# Reshaping a minibinder against an Acinetobacter repressor

Our starting design was a 72-residue minibinder whose two helices lay against the helices of its target, a metal/formaldehyde-sensitive transcriptional repressor from Acinetobacter.

The binder began as: MSPAEREVRFLRLVFDLFERIAAQMEPILEELEAGDDPSAREEVAILRRARRRKRRRLVRLVRAAERRRRRS

The target sequence was: MRSKSTLTRVRRIEGQINAIQSRLADSDATCTEILQQVAAVDGAVNGLMRHLIESYLKERVFANTEESDPEKLEEFLTLCKRYL

Backbone model:
């Protein structure tokens, strides 16, 4: 797993959440602006989940496995389609 | 650690990370829902439904990995 890239993504999400909390306290923030920021966080979480699953599959399943396994391949394709 | 055990542990960590982020977002959603804007309440409901769907998919992935571990 590539921990530096994962940490960067988590830090970015945390920063986005902190910024939303600050904007909620700001009298000139609009509800539409806040909702757009919330939607951006939701998208970033989706990207993080995809990144984690892809990184795991590349490093832990495929890098150390040379055998062909039809059940394992089908599961990998299902994970990619369902989560990515 | 076996490949099956590694998969279960990894997917549980992904689920835990998802749950922690959702918990951090919930106070924000509650504040938007409590406000005077009916469109904000609707958007919060949409976001909560999408979050519940993602949670169910992650639970299915974890349960499937747990079943594979028991067979191995």
């Amino acid at each position: 797993m590539r921990s530096k890239s994962t940490l960067t993504r988590v830090r970015r999400i945390e920063g986005q959440i902190n910024a939303i909390q600050s904007r909620l306290a700001d009298s000139d923030a609009t509800c539409t602006e806040i909702l757009q920021q919330v939607a951006a966080v939701d998208g970033a979480v989706n990207g993080l989940m995809r990144h984690l699953i892809e990184s795991y599959l590349k490093e832990r399943v495929f890098a150390n496995t040379e055998e062909s396994d039809p059940e394992k391949l089908e599961e990998f394709l299902t994970l990619c389609k369902r989560y990515l | 650690m076996s490949p099956a055990e590694r998969e279960v542990r990894f997917l549980r960590l992904v689920f835990d990370l998802f749950e922690r982020i959702a918990a951090q977002m919930e106070p924000i959603l509650e504040e938007l829902e409590a406000g005077d804007d009916p469109s904000a309440r609707e958007e919060v409901a949409i976001l909560r439904r999408a979050r519940r769907r993602k949670r169910r998919r992650l639970v299915r992935l974890v349960r499937a990995a747990e079943r594979r571990r028991r067979r191995s």

Every structure here was predicted, and every verdict on binding was computed from those models rather than measured.

The binder's first helix laid a greasy stripe along the target, from Phe10 against target Leu52 and Tyr56 to Leu32 against target Ile34. From the second helix, Lys54 formed a salt bridge with target Asp42. Each variant added swaps to the best binder so far, which we'll call the template.

## 1. p.Arg68Tyr

We began late in the second helix, where binder Arg68 had no steady partner. With p.Arg68Tyr swapped in, the design ended up a stronger predicted binder and became the template. The tyrosine rested on target Lys72, whose long carbon chain probably suited a ring better than another positive charge.

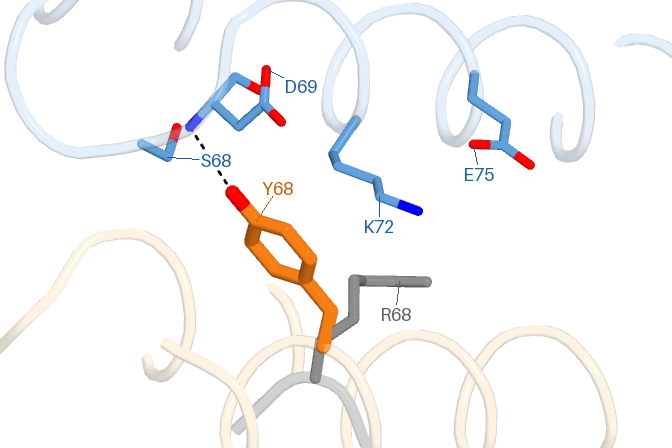
The p.Arg68Tyr swap near target Lys72 and Glu75, with the old side chain gray, the new one orange and target residues blue. Throughout, dashed lines are the polar contacts of just the one model drawn; the text follows the consensus of the predictions, so the two can differ.

## 2. p.Phe10Leu and p.Leu32Phe

At opposite ends of the first helix, Phe10 touched target Leu52, Ile53 and Tyr56, and Leu32 touched target Ile34. Note that these swaps were expected to weaken the complex greatly. No reliable pose emerged, so contacts couldn't tell us why, though the larger ring at 32 may have been hard to accommodate.

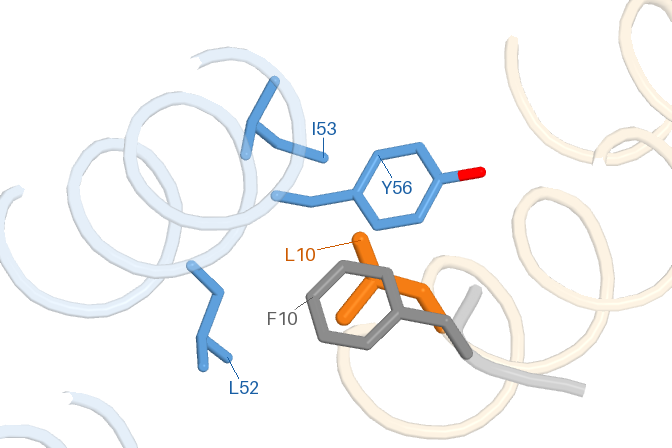
The p.Phe10Leu swap beside target Leu52, Ile53 and Tyr56.

## 3. p.Ile21Thr, p.Glu31Ala and p.Ala65Phe

Binder Ile21 met target Ile13 and Val45, Glu31 met target Leu24, and Ala65 grazed target Phe76. Against the target, the trio made for a worse predicted binder. Ala31 kept its partner and Phe65 settled onto target Phe76, but Thr21 lost target Ile13. A smaller, polar residue plausibly suited that oily patch less well.

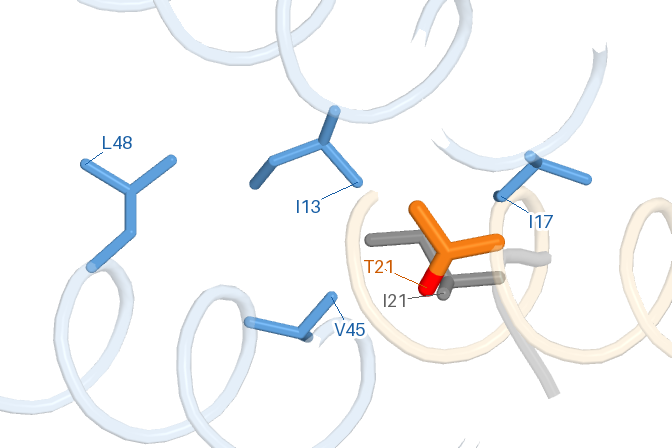
The p.Ile21Thr swap among target Ile13, Ile17, Val45 and Leu48.

## 4. p.Ile28Leu, p.Leu32Met and p.Glu43Phe

Binder Ile28 lay against target Ile20, Gln21 and Leu24, while Leu32 and Glu43 met target Ile34 and Leu35, respectively. In our computational screen, this combination was predicted to weaken binding sharply. The model couldn't place the binder with confidence. All three newcomers were hydrophobic, which suggested that greasiness alone wasn't enough here.

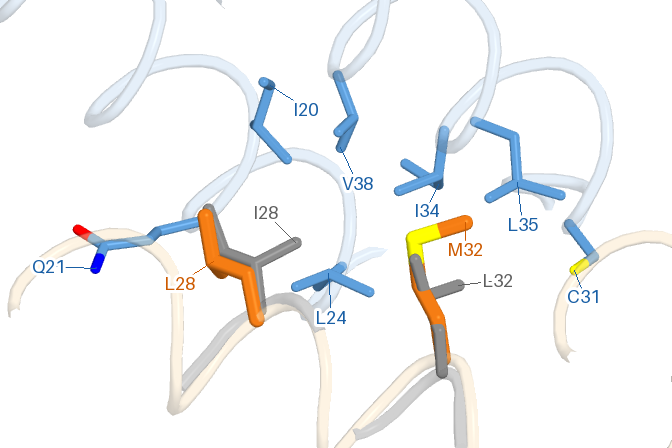
The p.Ile28Leu and p.Leu32Met swaps, laid onto the earlier pose, near target Ile20, Leu24 and Ile34.

## 5. p.Gln24Arg and p.Glu43Gln

Binder Gln24 leaned on target Ile17, and Glu43 on target Leu35. What these swaps produced was tighter predicted binding, and both entered the template. The old contacts survived, and Arg24 added hydrogen bonds to target Asn18 and Gln21. Arginine's reach may have helped, though we couldn't separate that from removing the charge at 43.

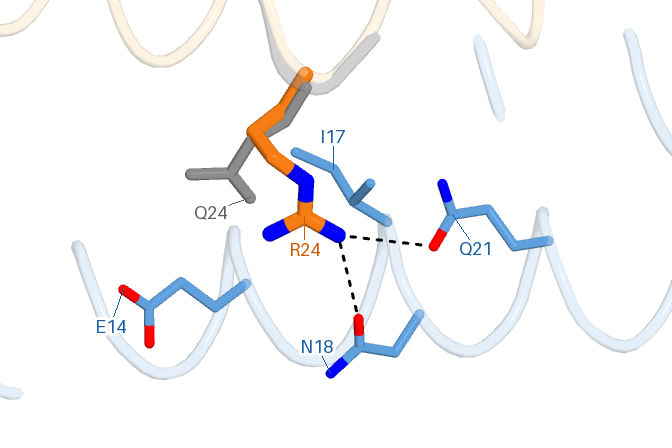
The p.Gln24Arg swap with target Glu14, Ile17, Asn18 and Gln21.

## 6. p.Phe10Met and p.Leu17Tyr

Binder Phe10 covered target Leu52, Ile53 and Tyr56, and Leu17 covered target Leu48 and Met49. Judged against the template, the pair conferred diminished binding in the model. Met10 lost target Leu52, and Tyr17 traded target Met49 for Ile13. Binder Arg24 and Ile28 both lost target Gln21, hinting at a disturbance farther along the helix.

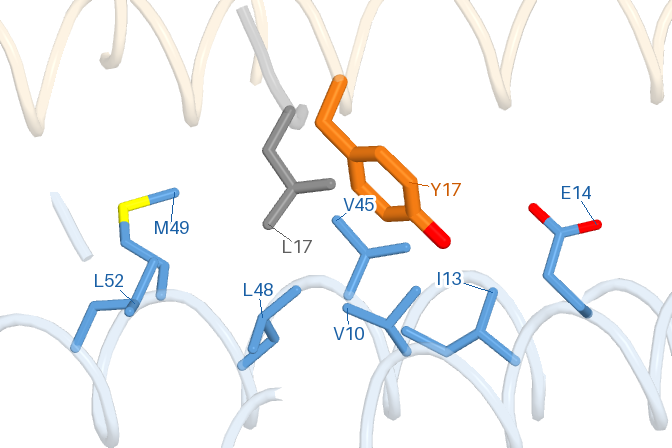
The p.Leu17Tyr swap near target Ile13, Leu48 and Met49.

## 7. p.Leu13Ser, p.Val14Leu and p.Tyr68Arg

Binder Leu13 had no lasting contact, Val14 touched target Leu52, and Tyr68 touched target Lys72. With these swaps in, the design ended up a stronger predicted binder. All three were carried forward, undoing our first swap.

Leu14 spanned target Met49, Leu52 and Ile53, and binder Phe18 picked up target Met49. Ser13 had no steady partner and Arg68 only brushed target Glu75, so fuller hydrophobic packing seemed the likeliest explanation, although no swap was isolated.

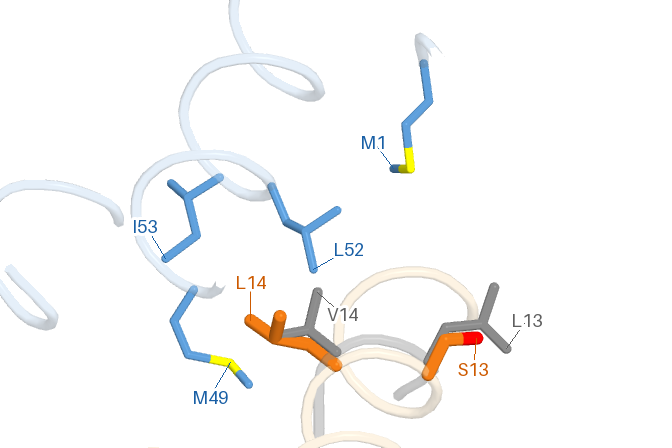
The p.Val14Leu and p.Leu13Ser swaps with target Met49, Leu52 and Ile53.

## 8. p.Arg6Trp and p.Ile28Met

Binder Arg6 sat near the like charge of target Arg60, and Ile28 against target Ile20, Gln21 and Leu24. Note that this pair was expected to weaken the complex severely. Trp6 found target Pro70 and Leu73, and Met28 added target Ile17, but binder Arg24 lost its hydrogen bond to target Gln21. Perhaps the new side chains seated the helix less well; the contacts didn't explain so large a drop.

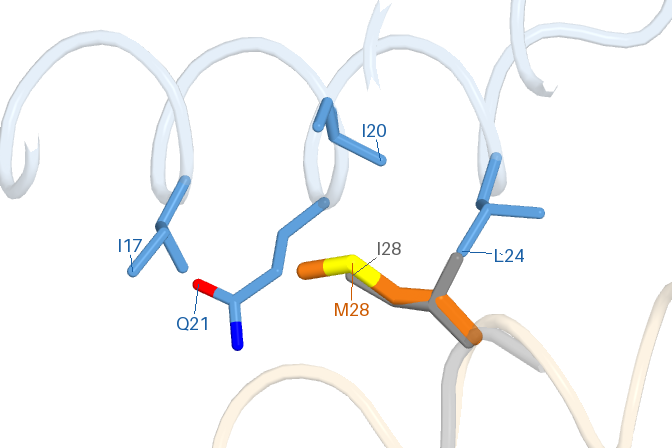
The p.Ile28Met swap near target Ile17, Ile20, Gln21 and Leu24, with the old binder laid onto the new pose.

## 9. p.Leu14Ile, p.Leu29Glu and p.Glu31Phe

Binder Leu14 bridged target Met49, Leu52 and Ile53, Leu29 skimmed target Val38, and Glu31 met target Leu24. These swaps made for an essentially unchanged predicted binder, so the template stayed. Ile14 kept only target Leu52, while positions 29 and 31 kept their partners. Binder Leu32 gained target Cys31, so gains and losses may have cancelled.

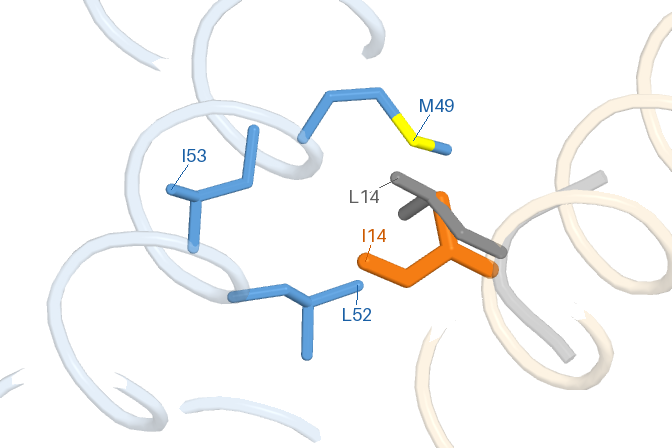
The p.Leu14Ile swap beside target Met49, Leu52 and Ile53.

## 10. p.Leu32Arg

Binder Leu32 nestled against target Ile34 and Leu35. What this lone swap produced was far weaker predicted binding. Arginine kept both neighbours and added target Cys31, but binder Lys54 lost its salt bridge to target Asp42 and its hydrogen bond to target Asn46. A charge in this hydrophobic spot was probably costly, and apparently unsettled the second helix too.

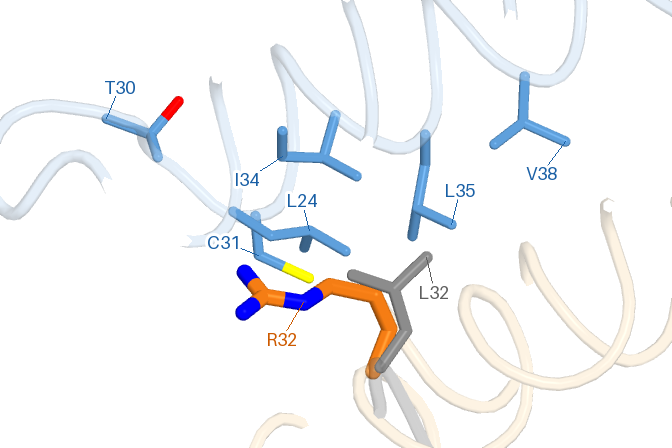
The p.Leu32Arg swap among target Cys31, Ile34 and Leu35.

## 11. p.Arg6Met, p.Leu17Val and p.Met25Tyr

Binder Arg6 neighboured target Arg60, Leu17 touched target Leu48 and Met49, and Met25 touched target Ile17, Val38 and Val41. Judged against the template, the trio conferred diminished predicted binding. Met6 reached target Pro70, but Val17 made only glancing contacts and Tyr25 lost target Ile17. The middle of the stripe likely fitted less snugly.

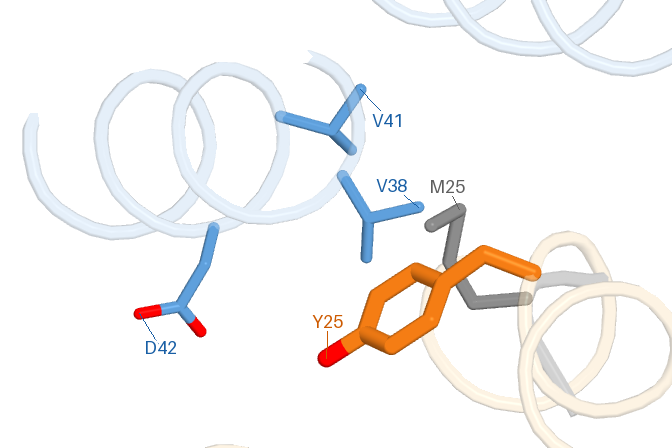
The p.Met25Tyr swap near target Val38, Val41 and Asp42, with the old binder laid onto the new pose.

## 12. p.Phe10Arg and p.Val59Leu

Binder Phe10 contacted target Met1, Leu52, Ile53 and Tyr56, while Val59 had no regular partner. With both swapped, the design ended up a stronger predicted binder and became the template.

The pose shifted. Arg10 lay along target Tyr56 and formed a salt bridge with target Glu59, and binder Glu7 and Leu11 also engaged that tyrosine. Arginine plausibly suited this site by combining a carbon stem with a charged tip. Leu59 made no steady contact, but could have helped indirectly.

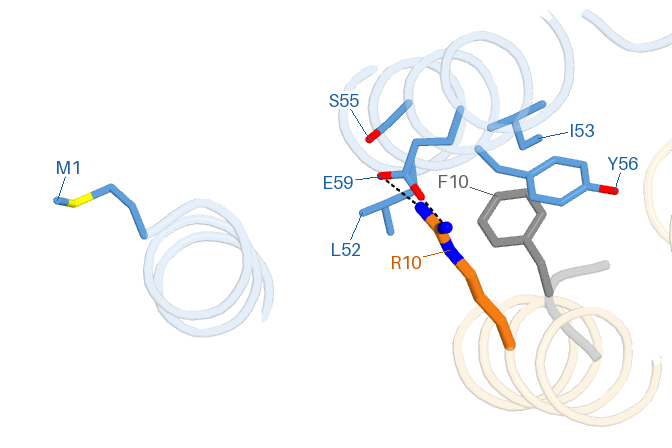
The p.Phe10Arg swap with target Leu52, Tyr56 and Glu59.

## 13. p.Arg9Glu, p.Arg24Glu and p.Ala50Leu

Of these binder residues, only Arg24 steadily engaged the target, at its Ile17, Asn18 and Gln21. Note that the set was expected to weaken the complex drastically. There was no dependable pose to inspect. Glutamate couldn't donate arginine's hydrogen bonds and might have repelled nearby target Glu14, but the other swaps remained suspects.

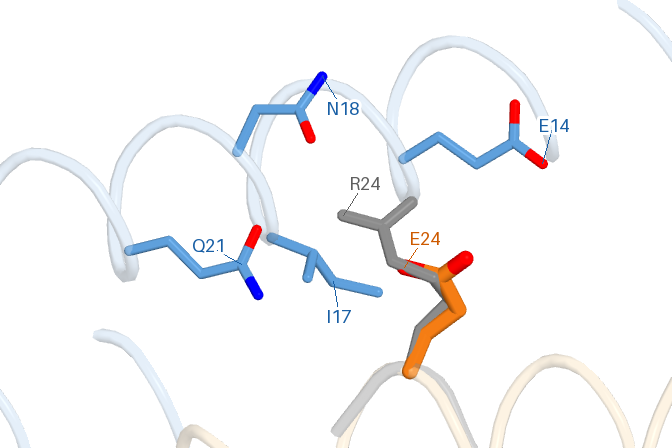
The p.Arg24Glu swap, laid onto the earlier pose, near target Glu14, Asn18 and Gln21.

## 14. p.Phe18Leu, p.Ile21Tyr and p.Leu61Phe

Binder Phe18 touched target Met49, Ile21 touched target Ile13 and Val45, and Leu61 touched target Tyr56 and Tyr83. Against the target, these swaps made for a much worse predicted binder. Leu18 made only faint contacts, Tyr21 traded target Ile13 for Ile17, and Phe61 added target Ile53 and Leu57. Binder Arg10 came off target Tyr56, so the new rings may have crowded the interface.

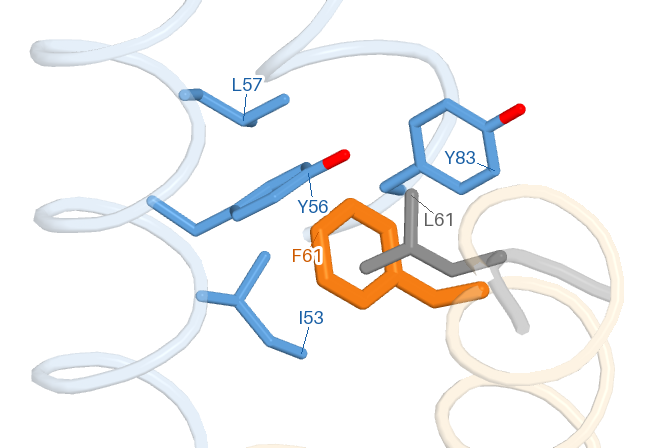
The p.Leu61Phe swap among target Ile53, Tyr56, Leu57 and Tyr83.

## 15. p.Leu17Tyr, p.Ile28Phe and p.Arg68Asp

Binder Leu17 now met target Val10, and Ile28 still met target Ile20, Gln21 and Leu24. Arg68 hydrogen-bonded to target Tyr56, near target Arg60. In our screen, the swaps were predicted to weaken binding.

Tyr17 kept its partner, Phe28 spread onto target Ile17 and Val38, and Asp68 formed a salt bridge with target Arg60. However, target Tyr56 lost its hydrogen bonds with binder positions 7 and 68 and its packing with Arg10, possibly outweighing those gains.

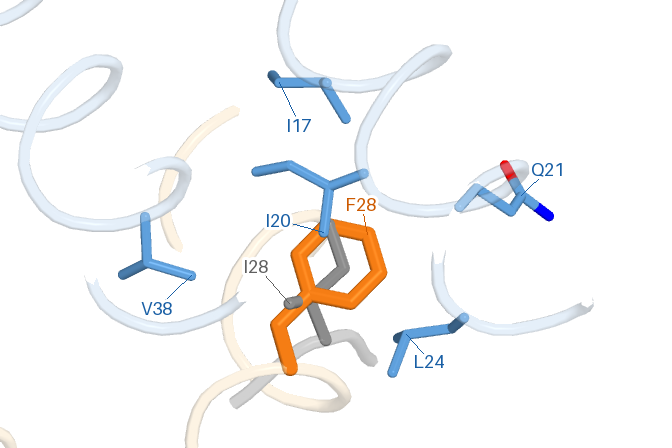
The p.Ile28Phe swap with target Ile17, Ile20, Gln21, Leu24 and Val38.

## 16. p.Arg20Ala, p.Leu32Ala and p.Arg68Tyr

Binder Arg20 had no consistent contact, Leu32 rested on target Ile34, and Arg68 hydrogen-bonded to target Tyr56. What this set produced was far weaker predicted binding. The model offered no trustworthy arrangement. Tyrosine at 68 had helped an earlier template, so suspicion fell more on trimming Leu32, though the pose had shifted since then.

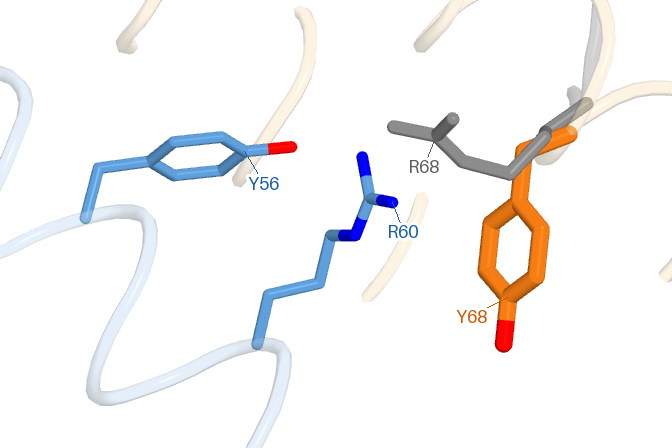
The p.Arg68Tyr swap, laid onto the earlier pose, near target Tyr56 and Arg60.

## 17. p.Phe18Leu and p.Leu61Asn

Binder Phe18 sat on target Met49, and Leu61 on target Tyr56 and Tyr83. Judged against the template, the pair conferred no real change in predicted binding and wasn't kept. Leu18 retained target Met49, and Asn61 retained target Tyr83. Binder Glu7 exchanged its hydrogen bond to target Tyr56 for bonds to target Arg60 and Tyr83, which may have compensated.

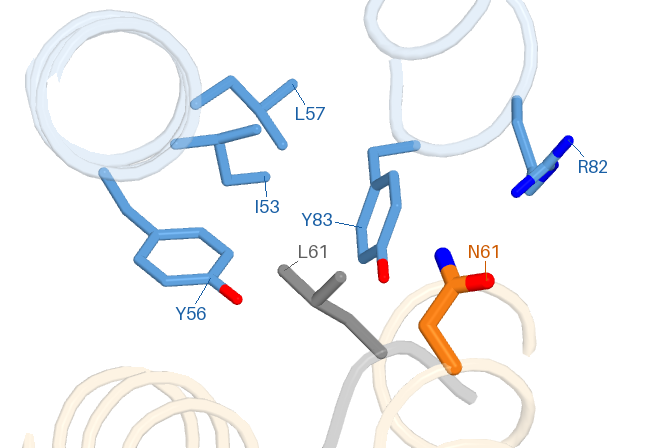
The p.Leu61Asn swap near target Tyr56 and Tyr83.

## 18. p.Leu11Ala and p.Arg24Lys

Binder Leu11 touched target Tyr56, and Arg24 engaged target Ile17, Asn18 and Gln21. With these swaps in, predicted binding ended up much like the template's, and neither was adopted. Ala11 still reached the tyrosine. Lys24 lacked arginine's hydrogen bonds but lay against target Glu14 and Ile17, suggesting that length and positive charge mattered more than those particular bonds.

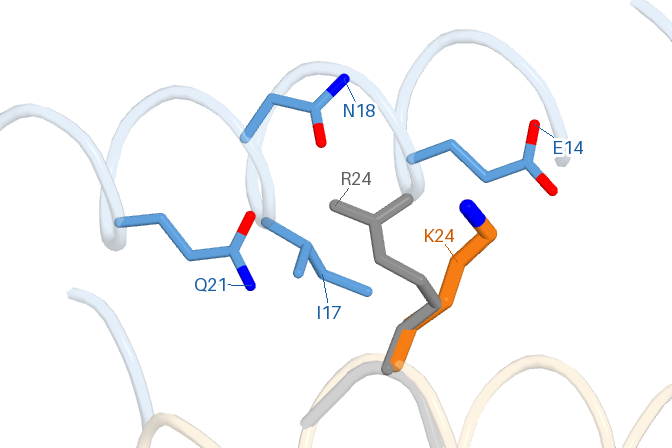
The p.Arg24Lys swap with target Glu14, Ile17, Asn18 and Gln21.

## What this target asked of a binder

The best design was variant 12, predicted to bind far better than the start, with a confidently modelled interface. It carried p.Phe10Arg, p.Leu13Ser, p.Val14Leu, p.Gln24Arg, p.Glu43Gln and p.Val59Leu.

Its sequence was: MSPAEREVRRLRSLFDLFERIAARMEPILEELEAGDDPSAREQVAILRRARRRKRRRLLRLVRAAERRRRRS

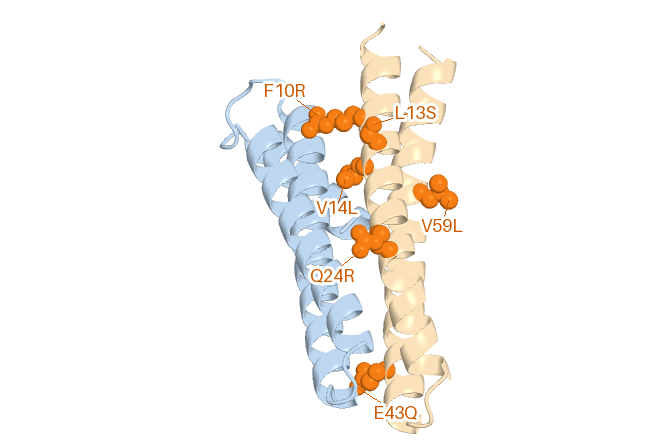
The whole final complex, with the target pale blue, the binder pale orange and side chains that differ from the start as orange spheres.

So what should you take home? The predictions favored a stripe of medium-sized hydrophobic residues on the binder's first helix: Leu14, Leu17, Ile21, Met25, Ile28 and Leu32. Every variant that replaced Leu32 fared far worse. Every variant that altered 17, 21, 25 or 28 also lost ground, though always with other swaps present.

Beside that stripe, the predictions favored long, positive side chains: arginine at 10, by target Tyr56 and Glu59, and arginine or lysine at 24, over target Ile17. On the second helix, the favored design kept Lys54 paired with target Asp42 and Asn46. Binder positions 11, 18 and 61 accepted smaller residues in some combinations.

The models argued against a charge at 32 and, less directly, against an acid at 24 or aromatic rings from position 17 onward among those stripe residues. Several variants gained contacts and still fell back, so the predictions appeared to favor a close fit over added bulk.